Redesigning a minibinder for an ATP-binding cassette protein

The target is an ATP-binding cassette domain-containing protein from Lactobacillaceae: MLEIEHLTKKFKEKTIFTDLTYHLETGKSYAIVGKSGAGKTTFLNVLSGLEASTTGKVNFNGLTVNSKNQRKLYREDFGFIFQNFALIDMQTVKQNLLLGLANQKLAKTEIDTKMRQALEQVGLDKLPLKQKVYTLSGGEQQRVALARIILKEPQVIFADEPTGSLDSENSQIVLKTLLTGFDPKTTIMIATHDPKVWRQCDYVIKLSNKNITLTPN

The starting binder has 89 residues: NNKIQFLYILILIVLTVKAVKRGGKEDEEEAKELFKIFLVYLWTYDLDKMSPEEKKILKEFLKYVEEVKKDDEVIKSLAKDIKRFLSEN

Predicted complex (target, then binder):
Amino acid sequence: MLEIEHLTKKFKEKTIFTDLTYHLETGKSYAIVGKSGAGKTTFLNVLSGLEASTTGKVNFNGLTVNSKNQRKLYREDFGFIFQNFALIDMQTVKQNLLLGLANQKLAKTEIDTKMRQALEQVGLDKLPLKQKVYTLSGGEQQRVALARIILKEPQVIFADEPTGSLDSENSQIVLKTLLTGFDPKTTIMIATHDPKVWRQCDYVIKLSNKNITLTPN
Amino acid sequence: NNKIQFLYILILIVLTVKAVKRGGKEDEEEAKELFKIFLVYLWTYDLDKMSPEEKKILKEFLKYVEEVKKDDEVIKSLAKDIKRFLSEN
């Protein structure tokens, strides 16, 4: 489980957060909210190890989130959803989905079955695996990116504004899949400004200029 | 699998370098985002199958980023982590 121990992050003259100690429950969804520039992305990045803390540490299941352990964590435990869809637009849907299976030993027959199942979970059950990503709408591209994470089967998902570039219909599909489409033990961290998103999470982590609060929804 | 993984890494390198060279404030934030994506997929890549040419490309990219963004604490920390990893493998 994610454990935050005396975590402090400062940039030059600005304190983003100071001396945070929290235990984040396994299998819960957490919305990280706050005004633009309040440090939502920074907090998410420190929790996942993409940015170093100033002091303190983050542990996942007794393993410190640091540069020594990043390969193990990123290969096996952590999934990432970026504001950029992070797809190879000149490659096929299948080729992009293979990135989610990179470290799994699967029979070739299992690969296609798992890909079709993941696409079905994101409402793309008819999408051909050979279709090039650049032919997809932004909403379809984000759902392909989500299917790639489903295939990875991470224990923790870090999502930065996962619906920020989507219309309301596509946003609802992506959010429903993110909150209900993974193993019940999967922990989900979502940075968002959208009340329609954070009202559906189990907990809200509210960032302000000087304070962080963690509250149940 | 190795070909698509390194193709993705190479595309992220190219996009990051282009964003850095544009030099605007929004381009700087884009470059940071692309570098973070690069880091995640580099750590996911099966590095024991990386060719000497691929390692050389990664080392050169990291040197470039460190030189251009030497005052950026996030970039500096991430580049150091990857360089340590590459020197160990």
């Amino acid at each position: 489980m994610l454990e935050i121990e005396h975590l402090t992050k400062k940039f030059k003259e600005k304190t983003i957060f100071t001396d945070l100690t929290y235990h984040l429950e396994t299998g819960k969804s957490y919305a990280i909210v706050g005004k633009s520039g309040a440090g939502k992305t920074t907090f998410l990045n420190v929790l996942s190890g993409l940015e170093a803390s100033t002091t303190g540490k983050v542990n996942f299941n007794g393993l410190t989130v640091n540069s020594k352990n990043q390969r193990k964590l990123y290969r096996e435990d952590f999934g990432f959803i970026f504001q950029n869809f992070a797809l190879i637009d000149m490659q096929t849907v299948k080729q992009n989905l293979l990135l989610g299976l990179a470290n799994q030993k699967l029979a070739k027959t299992e690969i296609d079955t798992k890909m079709r199942q993941a696409l079905e979970q994101v409402g793309l059950d008819k999408l051909p695996l050979k279709q090039k990503v650049y032919t997809l709408s932004g909403g379809e591209q984000q759902r392909v990116a989500l299917a790639r994470i489903i295939l990875k089967e991470p224990q923790v998902i870090f999502a930065d504004e996962p619906t920020g570039s989507l219309d309301s219909e596509n946003s609802q599909i992506v959010l429903k899949t993110l909150l209900t489409g993974f193993d019940p033990k999967t922990t989900i961290m979502i940075a968002t400004h959208d009340p329609k998103v954070w009202r559906q999470c189990d907990y809200v982590i509210k960032l302000s200029n000087k304070n962080i609060t963690l509250t149940p929804n | 699998n190795n070909k698509i993984q390194f193709l993705y890494i190479l595309i992220l390198i190219v996009l990051t370098v282009k964003a850095v060279k544009r030099g605007g404030k929004e381009d700087e934030e884009e470059a940071k985002e692309l570098f973070k994506i690069f880091l995640v997929y580099l750590w996911t890549y099966d590095l024991d199958k990386m060719s000497p040419e691929e390692k050389k490309i990664l080392k050169e990219f990291l040197k470039y980023v460190e030189e251009v963004k030497k005052d950026d604490e996030v970039i500096k920390s991430l580049a150091k982590d990857i360089k340590r990893f590459l020197s160990e493998n």

The site mixes hydrophobic target residues, such as L50, Y74, F82, I88 and L99, with polar ones, such as Q70, R71, Q91 and R148. The binder meets it with its first, second and fourth helices. All structures and outcomes here are a model's predictions, unverified by measurement.

Each mutant is compared with its parent, the best design so far. Mutated positions belong to the binder, and the residues they touch belong to the target.

How does the binder fare with I to L at position 4, K to R at 36 and Y to F at 41? I4 touches Q91, K36 meets L50 and E51, and Y41 hydrogen-bonds to R148. It probably matches the parent, which stays. L4 reaches Q95, L98 and L99, R36 keeps the E51 salt bridge, and F41 loses the hydrogen bond. Gains and losses may cancel.

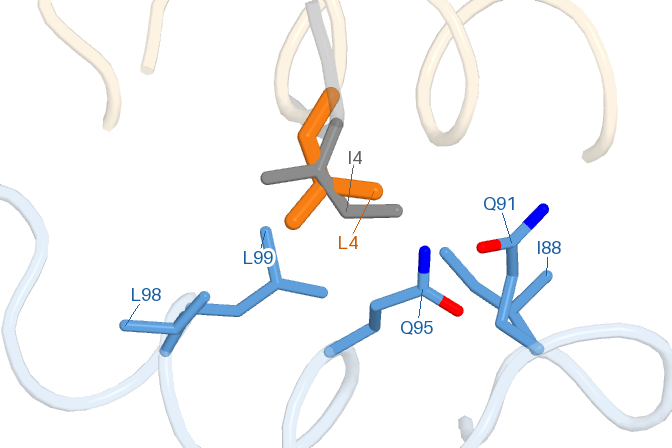
I to L at position 4, with the old side chain gray, the new one orange, and target residues including Q91, Q95 and L99 blue. Each close-up shows one of several predicted models, with close polar atoms joined by dashes; the text goes by what most predictions agree on, which may be fewer bonds.

Do E to L at position 33 and V to F at 40 leave binding unchanged? E33 grazes the target's F82 loop, while V40 rests against L50, Y74, F80 and F82. Yes, predicted binding is about the same, and the parent stays. L33 meets F82 and N84, and F40 trades L50 for G79, so extra hydrophobic bulk seems to add little.

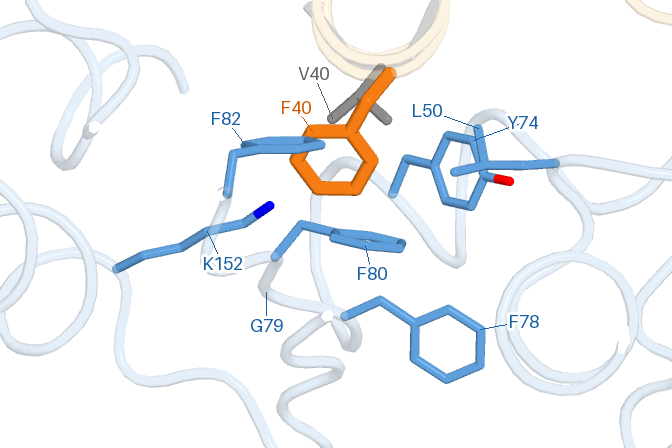
V to F at position 40, with target Y74, F80 and F82.

Is a mutant with Y to L at position 41, D to N at 81 and F to W at 85 better, worse or tied? The old residues contact R148, S67 and R71, respectively. Worse, the model predicts. N81 adds a hydrogen bond to Q70 and W85 stays on R71, but L41 loses R148 and binder I4 leaves Q91. The losses may outweigh the new bond.

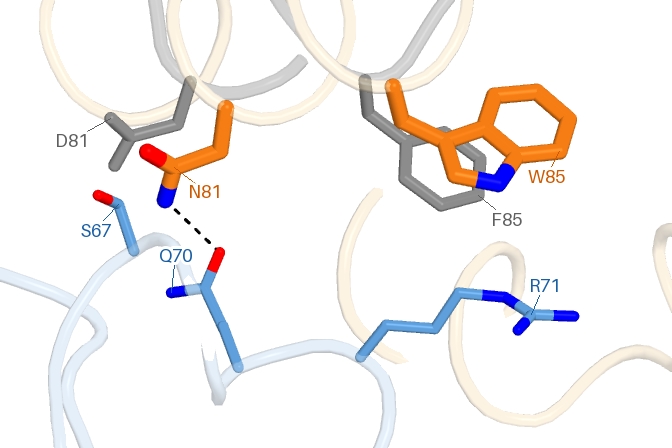
D to N at position 81 and F to W at 85, with target S67, Q70 and R71.

What happens with Y to F at position 8 and W to H at 43? Y8 lies against A86, I88 and L99, hydrogen-bonding to the A86 backbone, while W43 meets Q70, R71 and Y74. Predicted binding improves, and this mutant becomes the parent. F8 keeps the packing without the bond. H43 keeps its partners and adds a backbone hydrogen bond to R71. A plain ring may suit the greasy patch, though either mutation could be responsible.

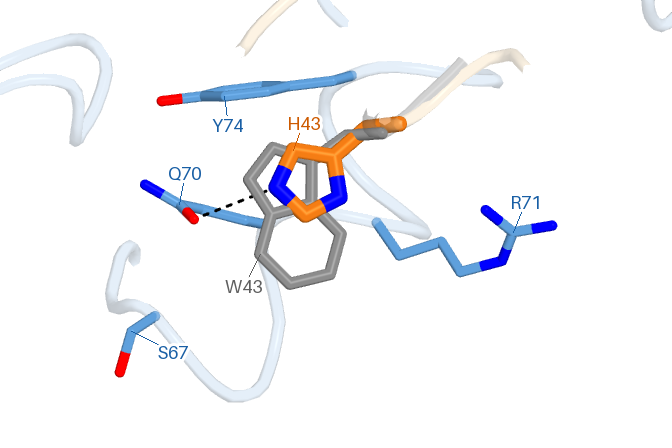
W to H at position 43, with target Q70, R71 and Y74.

How do K to L at position 36 and L to Q at 42 affect the binder? In this parent K36 touches N45, and L42 has no lasting contact. The mutant probably falls far below the parent. The model cannot place it reliably, so there are no contacts to explain why.

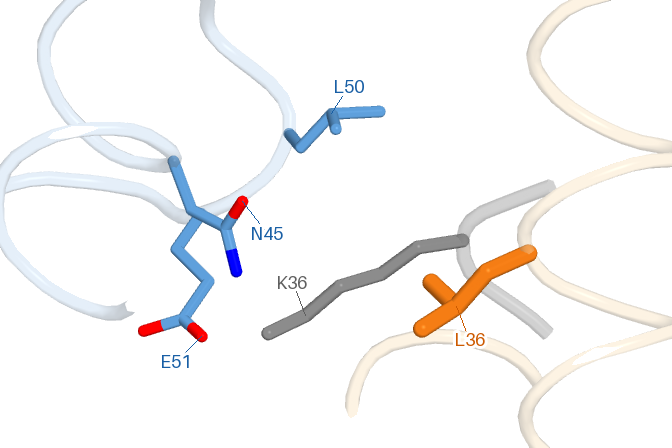
K to L at position 36, with target N45, L50 and E51.

Is binding unchanged by E to Q at position 33, I to V at 37 and L to A at 47? E33 has no steady partner, I37 touches F82, N84 and A86, and L47 touches R71. Yes, predicted binding roughly holds, and the parent stays. V37 keeps F82 and A86, while Q33 and A47 sit free, suggesting that the contact from position 47 is dispensable.

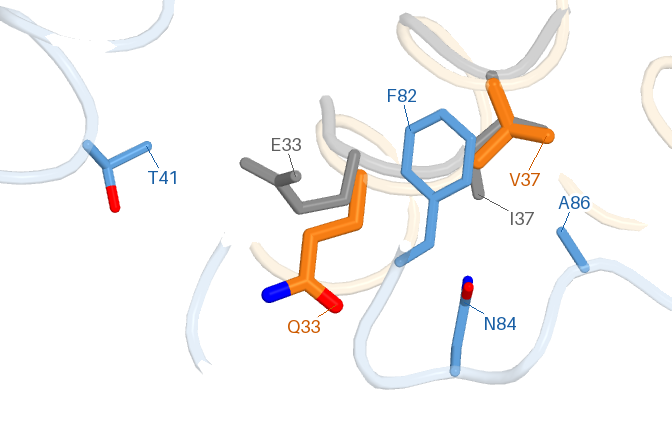
I to V at position 37 and E to Q at 33, with target F82, N84 and A86.

How would you rate L to W at position 7, Y to H at 45 and L to K at 47? L7 touches Q91, and Y45 and L47 both contact R71. Far worse, by prediction. H45 and K47 keep R71, but W7 only grazes Q91, and binder I4 and F8 lose packing. The bulky tryptophan may unseat the first helix, or the lysine may repel target R71.

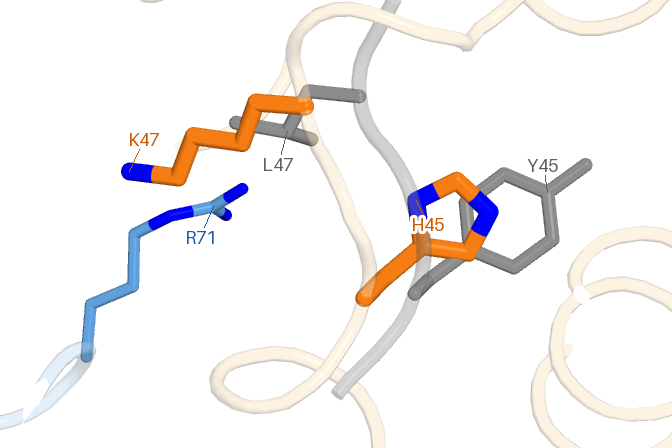
Y to H at position 45 and L to K at 47, with target R71.

What follows from L to I at position 42 and D to S at 46? L42 lacks a steady partner, and D46 brushes R71 and R75. Predicted binding weakens. I42 skims R71, S46 still brushes both arginines, and binder L78 leaves L50. Removing a negative charge near the arginines may be the cost.

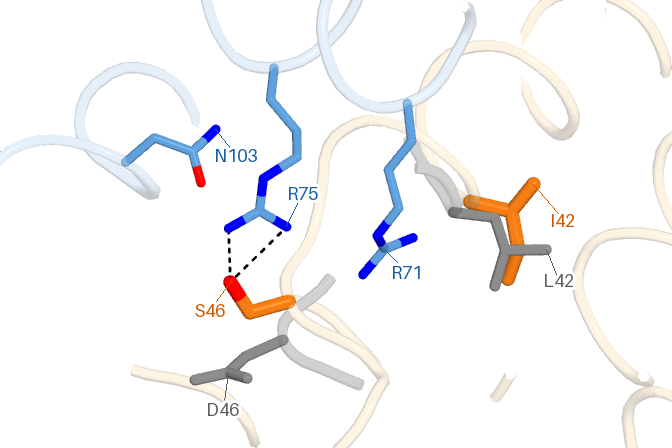
D to S at position 46 and L to I at 42, with target R71 and R75.

Starting from those same loosely engaged residues, how do L to Q at position 42 and D to N at 46 compare? The mutant probably underperforms the parent by a wide margin. Q42 makes a backbone hydrogen bond to R71 and N46 bonds to R75, but the binder shifts and its I4 leaves I88, Q95 and L99. The new bonds apparently cannot repay the lost packing.

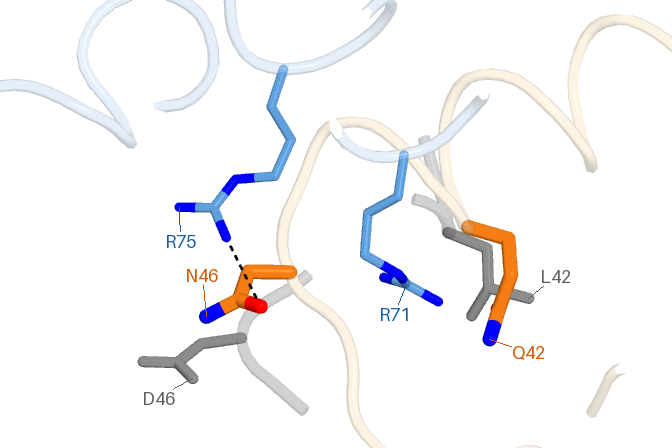
D to N at position 46 and L to Q at 42, with target R71 and R75.

Does binding stay the same with F to W at position 8 and T to Y at 44? F8 lies against A86, I88 and L99, and T44 has a backbone hydrogen bond to R75. No, predicted binding drops sharply. W8 trades A86 for L87 and Y44 adds A102 and K152, while binder I4 loses I88, Q91 and Q95. One or both larger rings may pry the first helix away.

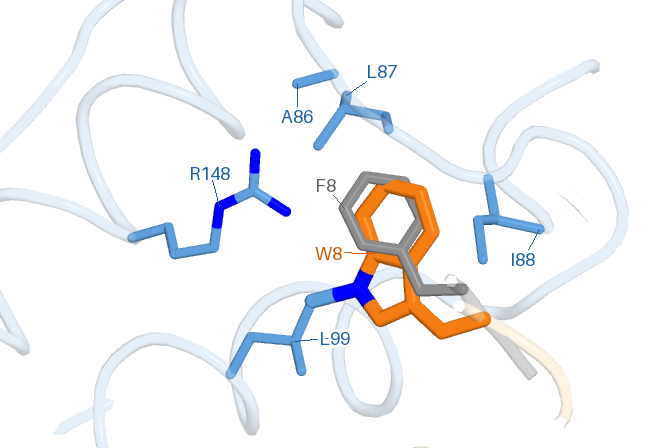
F to W at position 8, with target L87, I88 and L99.

Would you call F to L at position 8 with L to D at 78 better, worse or a tie? F8 covers A86, I88 and L99, and L78 touches L50. A predicted tie, so the parent stays. L8 holds I88 and L99, while D78 hardly reaches L50. Leucine seems an adequate substitute for the ring, and position 78 looks peripheral.

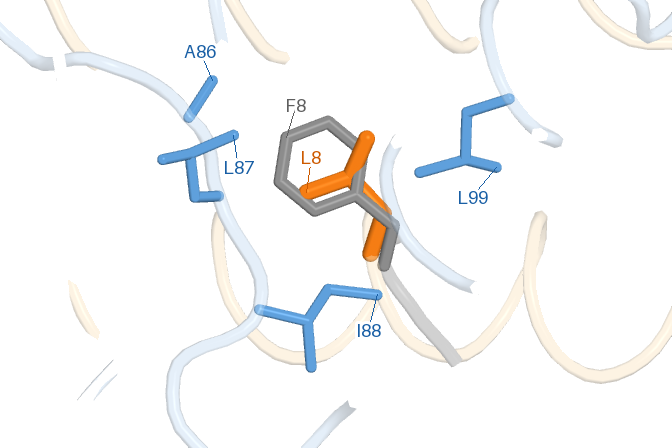
F to L at position 8, with target A86, I88 and L99.

What happens to binding with I to L at position 4, L to K at 42 and Y to F at 64? I4 touches I88, Q91, Q95 and L99, and the others have no steady contact. It is predicted to improve, making this the new parent. L4 keeps all but I88, K42 grazes Q70, and F64 stays off the target. Binder E33 gains packing against F82 and Q83, as does Y41 against R148. The second helix may sit better, though no single mutation can be credited.

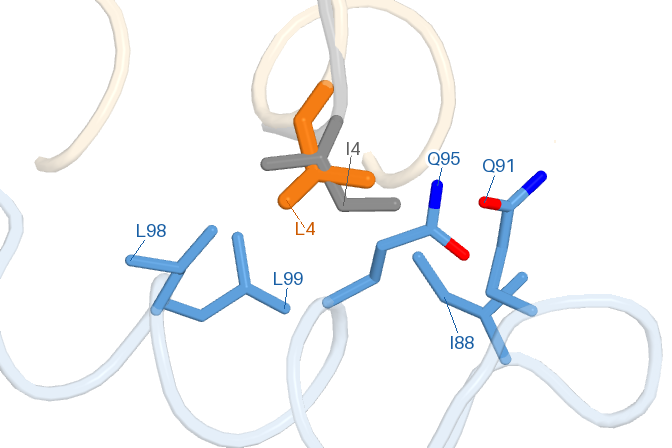
I to L at position 4, with target Q91, Q95 and L99.

How does the binder respond to Q to E at position 5 and F to I at 8? Q5 skims L99 and A102, and F8 rests on A86, I88 and L99. It probably does much worse than the parent. E5 loses touch, I8 holds only I88, and binder E33 loses its hydrogen bonds to the Q83 and N84 backbone. Isoleucine, branched near its backbone, may cover this patch less well than leucine.

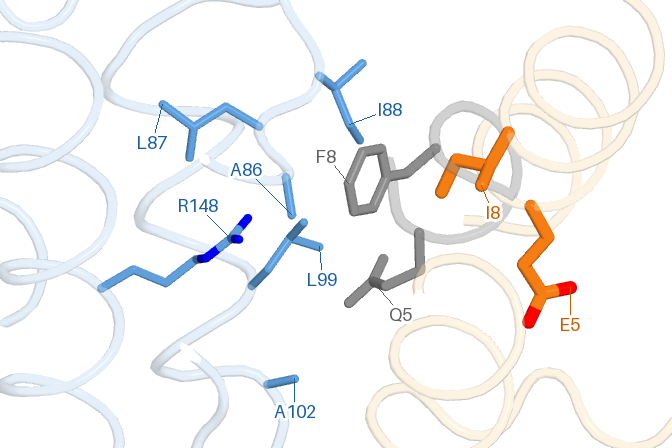
F to I at position 8 and Q to E at 5, with target I88, L99 and A102.

Do K to R at position 36 and K to E at 76 leave binding as it is? K36 touches N45 and L50, and K76 has no steady partner. No, predicted binding falls steeply. R36 forms a salt bridge with E51 and E76 with K12, yet binder Y41, H43 and T44 each lose a contact. The new pairs may pull the second helix out of place.

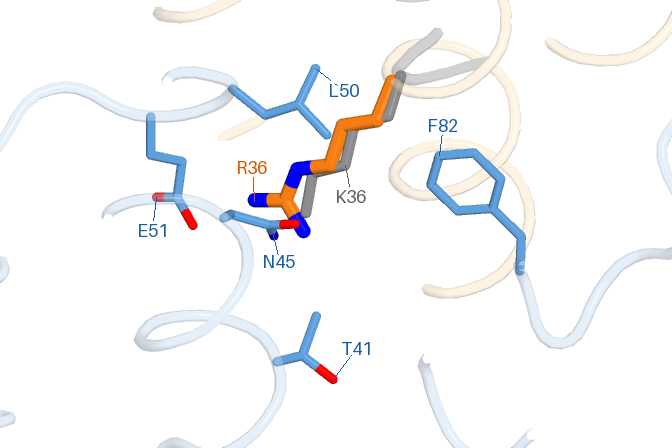
K to R at position 36, with target N45, L50 and E51.

Where would you rank E to K at position 26, S to D at 77 and L to Y at 78? None of the three steadily touches the target in this parent. Worse, says the model. K26 stays free, D77 brushes K9 and A52, and Y78 reaches L50. Binder K36 loses N45 and Y41 loses R148, so contact at the edge may cost fit elsewhere.

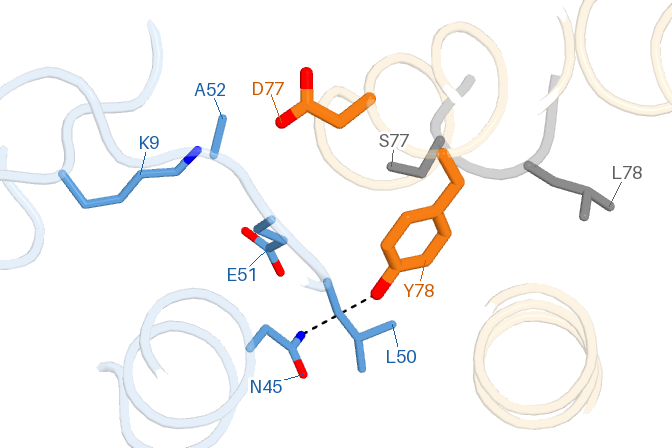
L to Y at position 78 and S to D at 77, with target K9, L50 and A52 and the old binder overlaid on the new pose.

What if we try L to M at position 4 and F to E at 8? L4 touches Q91, Q95 and L99, and F8 covers A86, I88 and L99. Predicted binding gets much weaker, and no trustworthy arrangement emerges. Placing a charge on a hydrophobic patch is a plausible cause.

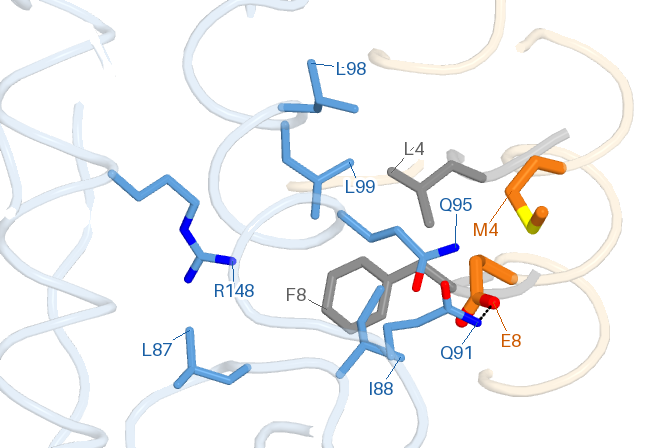
F to E at position 8 and L to M at 4, with target I88, Q95 and L99.

How do Y to Q at position 41, T to I at 44 and V to T at 74 measure up? Y41 bonds to R148, T44 touches A102, and V74 now sits free. The mutant probably matches the parent, which stays. Q41 and T74 lack steady contacts, while I44 meets Y74 and R75, perhaps offsetting the loss of R148.

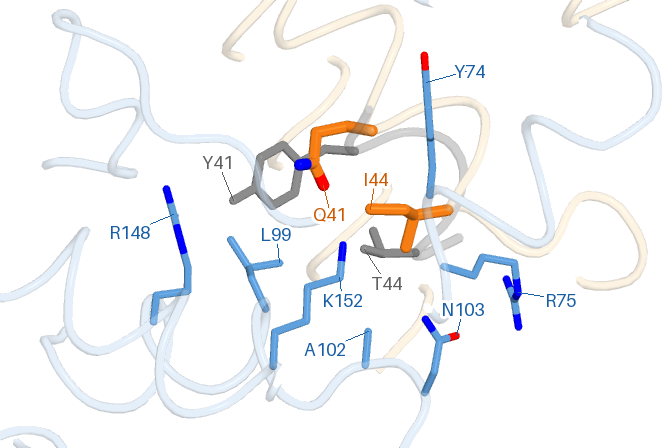
T to I at position 44 and Y to Q at 41, with target Y74, R75 and R148.

Is K to R at position 36, with T to I at 44 and E to D at 73, better, worse or tied? K36 touches N45 and L50, T44 touches A102, and E73 has no steady partner. Worse, by prediction. R36 keeps only L50 and I44 meets Y74 and R75, while binder L39 loses L50 and Y41 loses R148. Both R36 and I44 have appeared in ties, so the cause is uncertain.

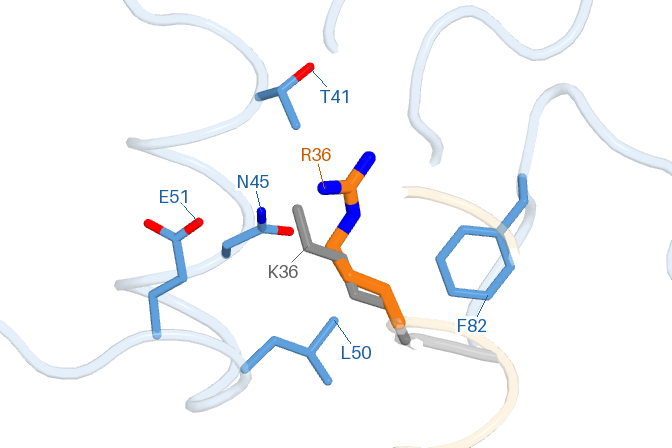
K to R at position 36, with target T41, N45 and L50.

The best design carries I to L at position 4, Y to F at 8, L to K at 42, W to H at 43 and Y to F at 64. It has a confidently modelled interface and is predicted to be far better than the start: NNKLQFLFILILIVLTVKAVKRGGKEDEEEAKELFKIFLVYKHTYDLDKMSPEEKKILKEFLKFVEEVKKDDEVIKSLAKDIKRFLSEN

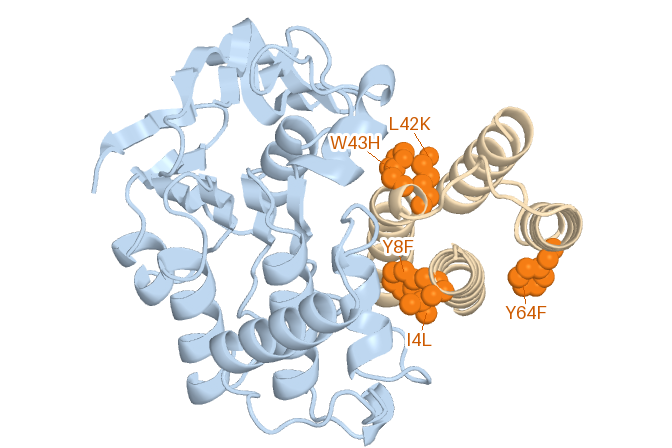
The final complex, with the target pale blue, the binder pale orange and the side chains that differ from the start as orange spheres.

The predictions favor an interface carried by the binder's first two helices. On the first, leucine at position 4 lies along target Q91, Q95 and L99, and phenylalanine at 8 covers A86, I88 and L99. Leucine appears tolerable at 8, whereas mutants carrying tryptophan, isoleucine or glutamate there fare far worse, each alongside another mutation.

On the second helix, they favor hydrophobic side chains at 37, 39 and 40, against target L50, Y74, F80, F82 and A86. Polar groups surround these: glutamate at 33 bonds to the Q83 and N84 backbone, lysine at 36 lies on N45 and L50, and histidine at 43 bonds to Q70. Tyrosine at 41 meets R148 and threonine at 44 meets A102, though that pair can be replaced together with little predicted change.

The predictions argue for caution about replacing binder K36 or D46, putting glutamine at 42, or adding bulk that loosens the first helix. New hydrogen bonds and salt bridges seldom seem to help when existing packing is given up for them.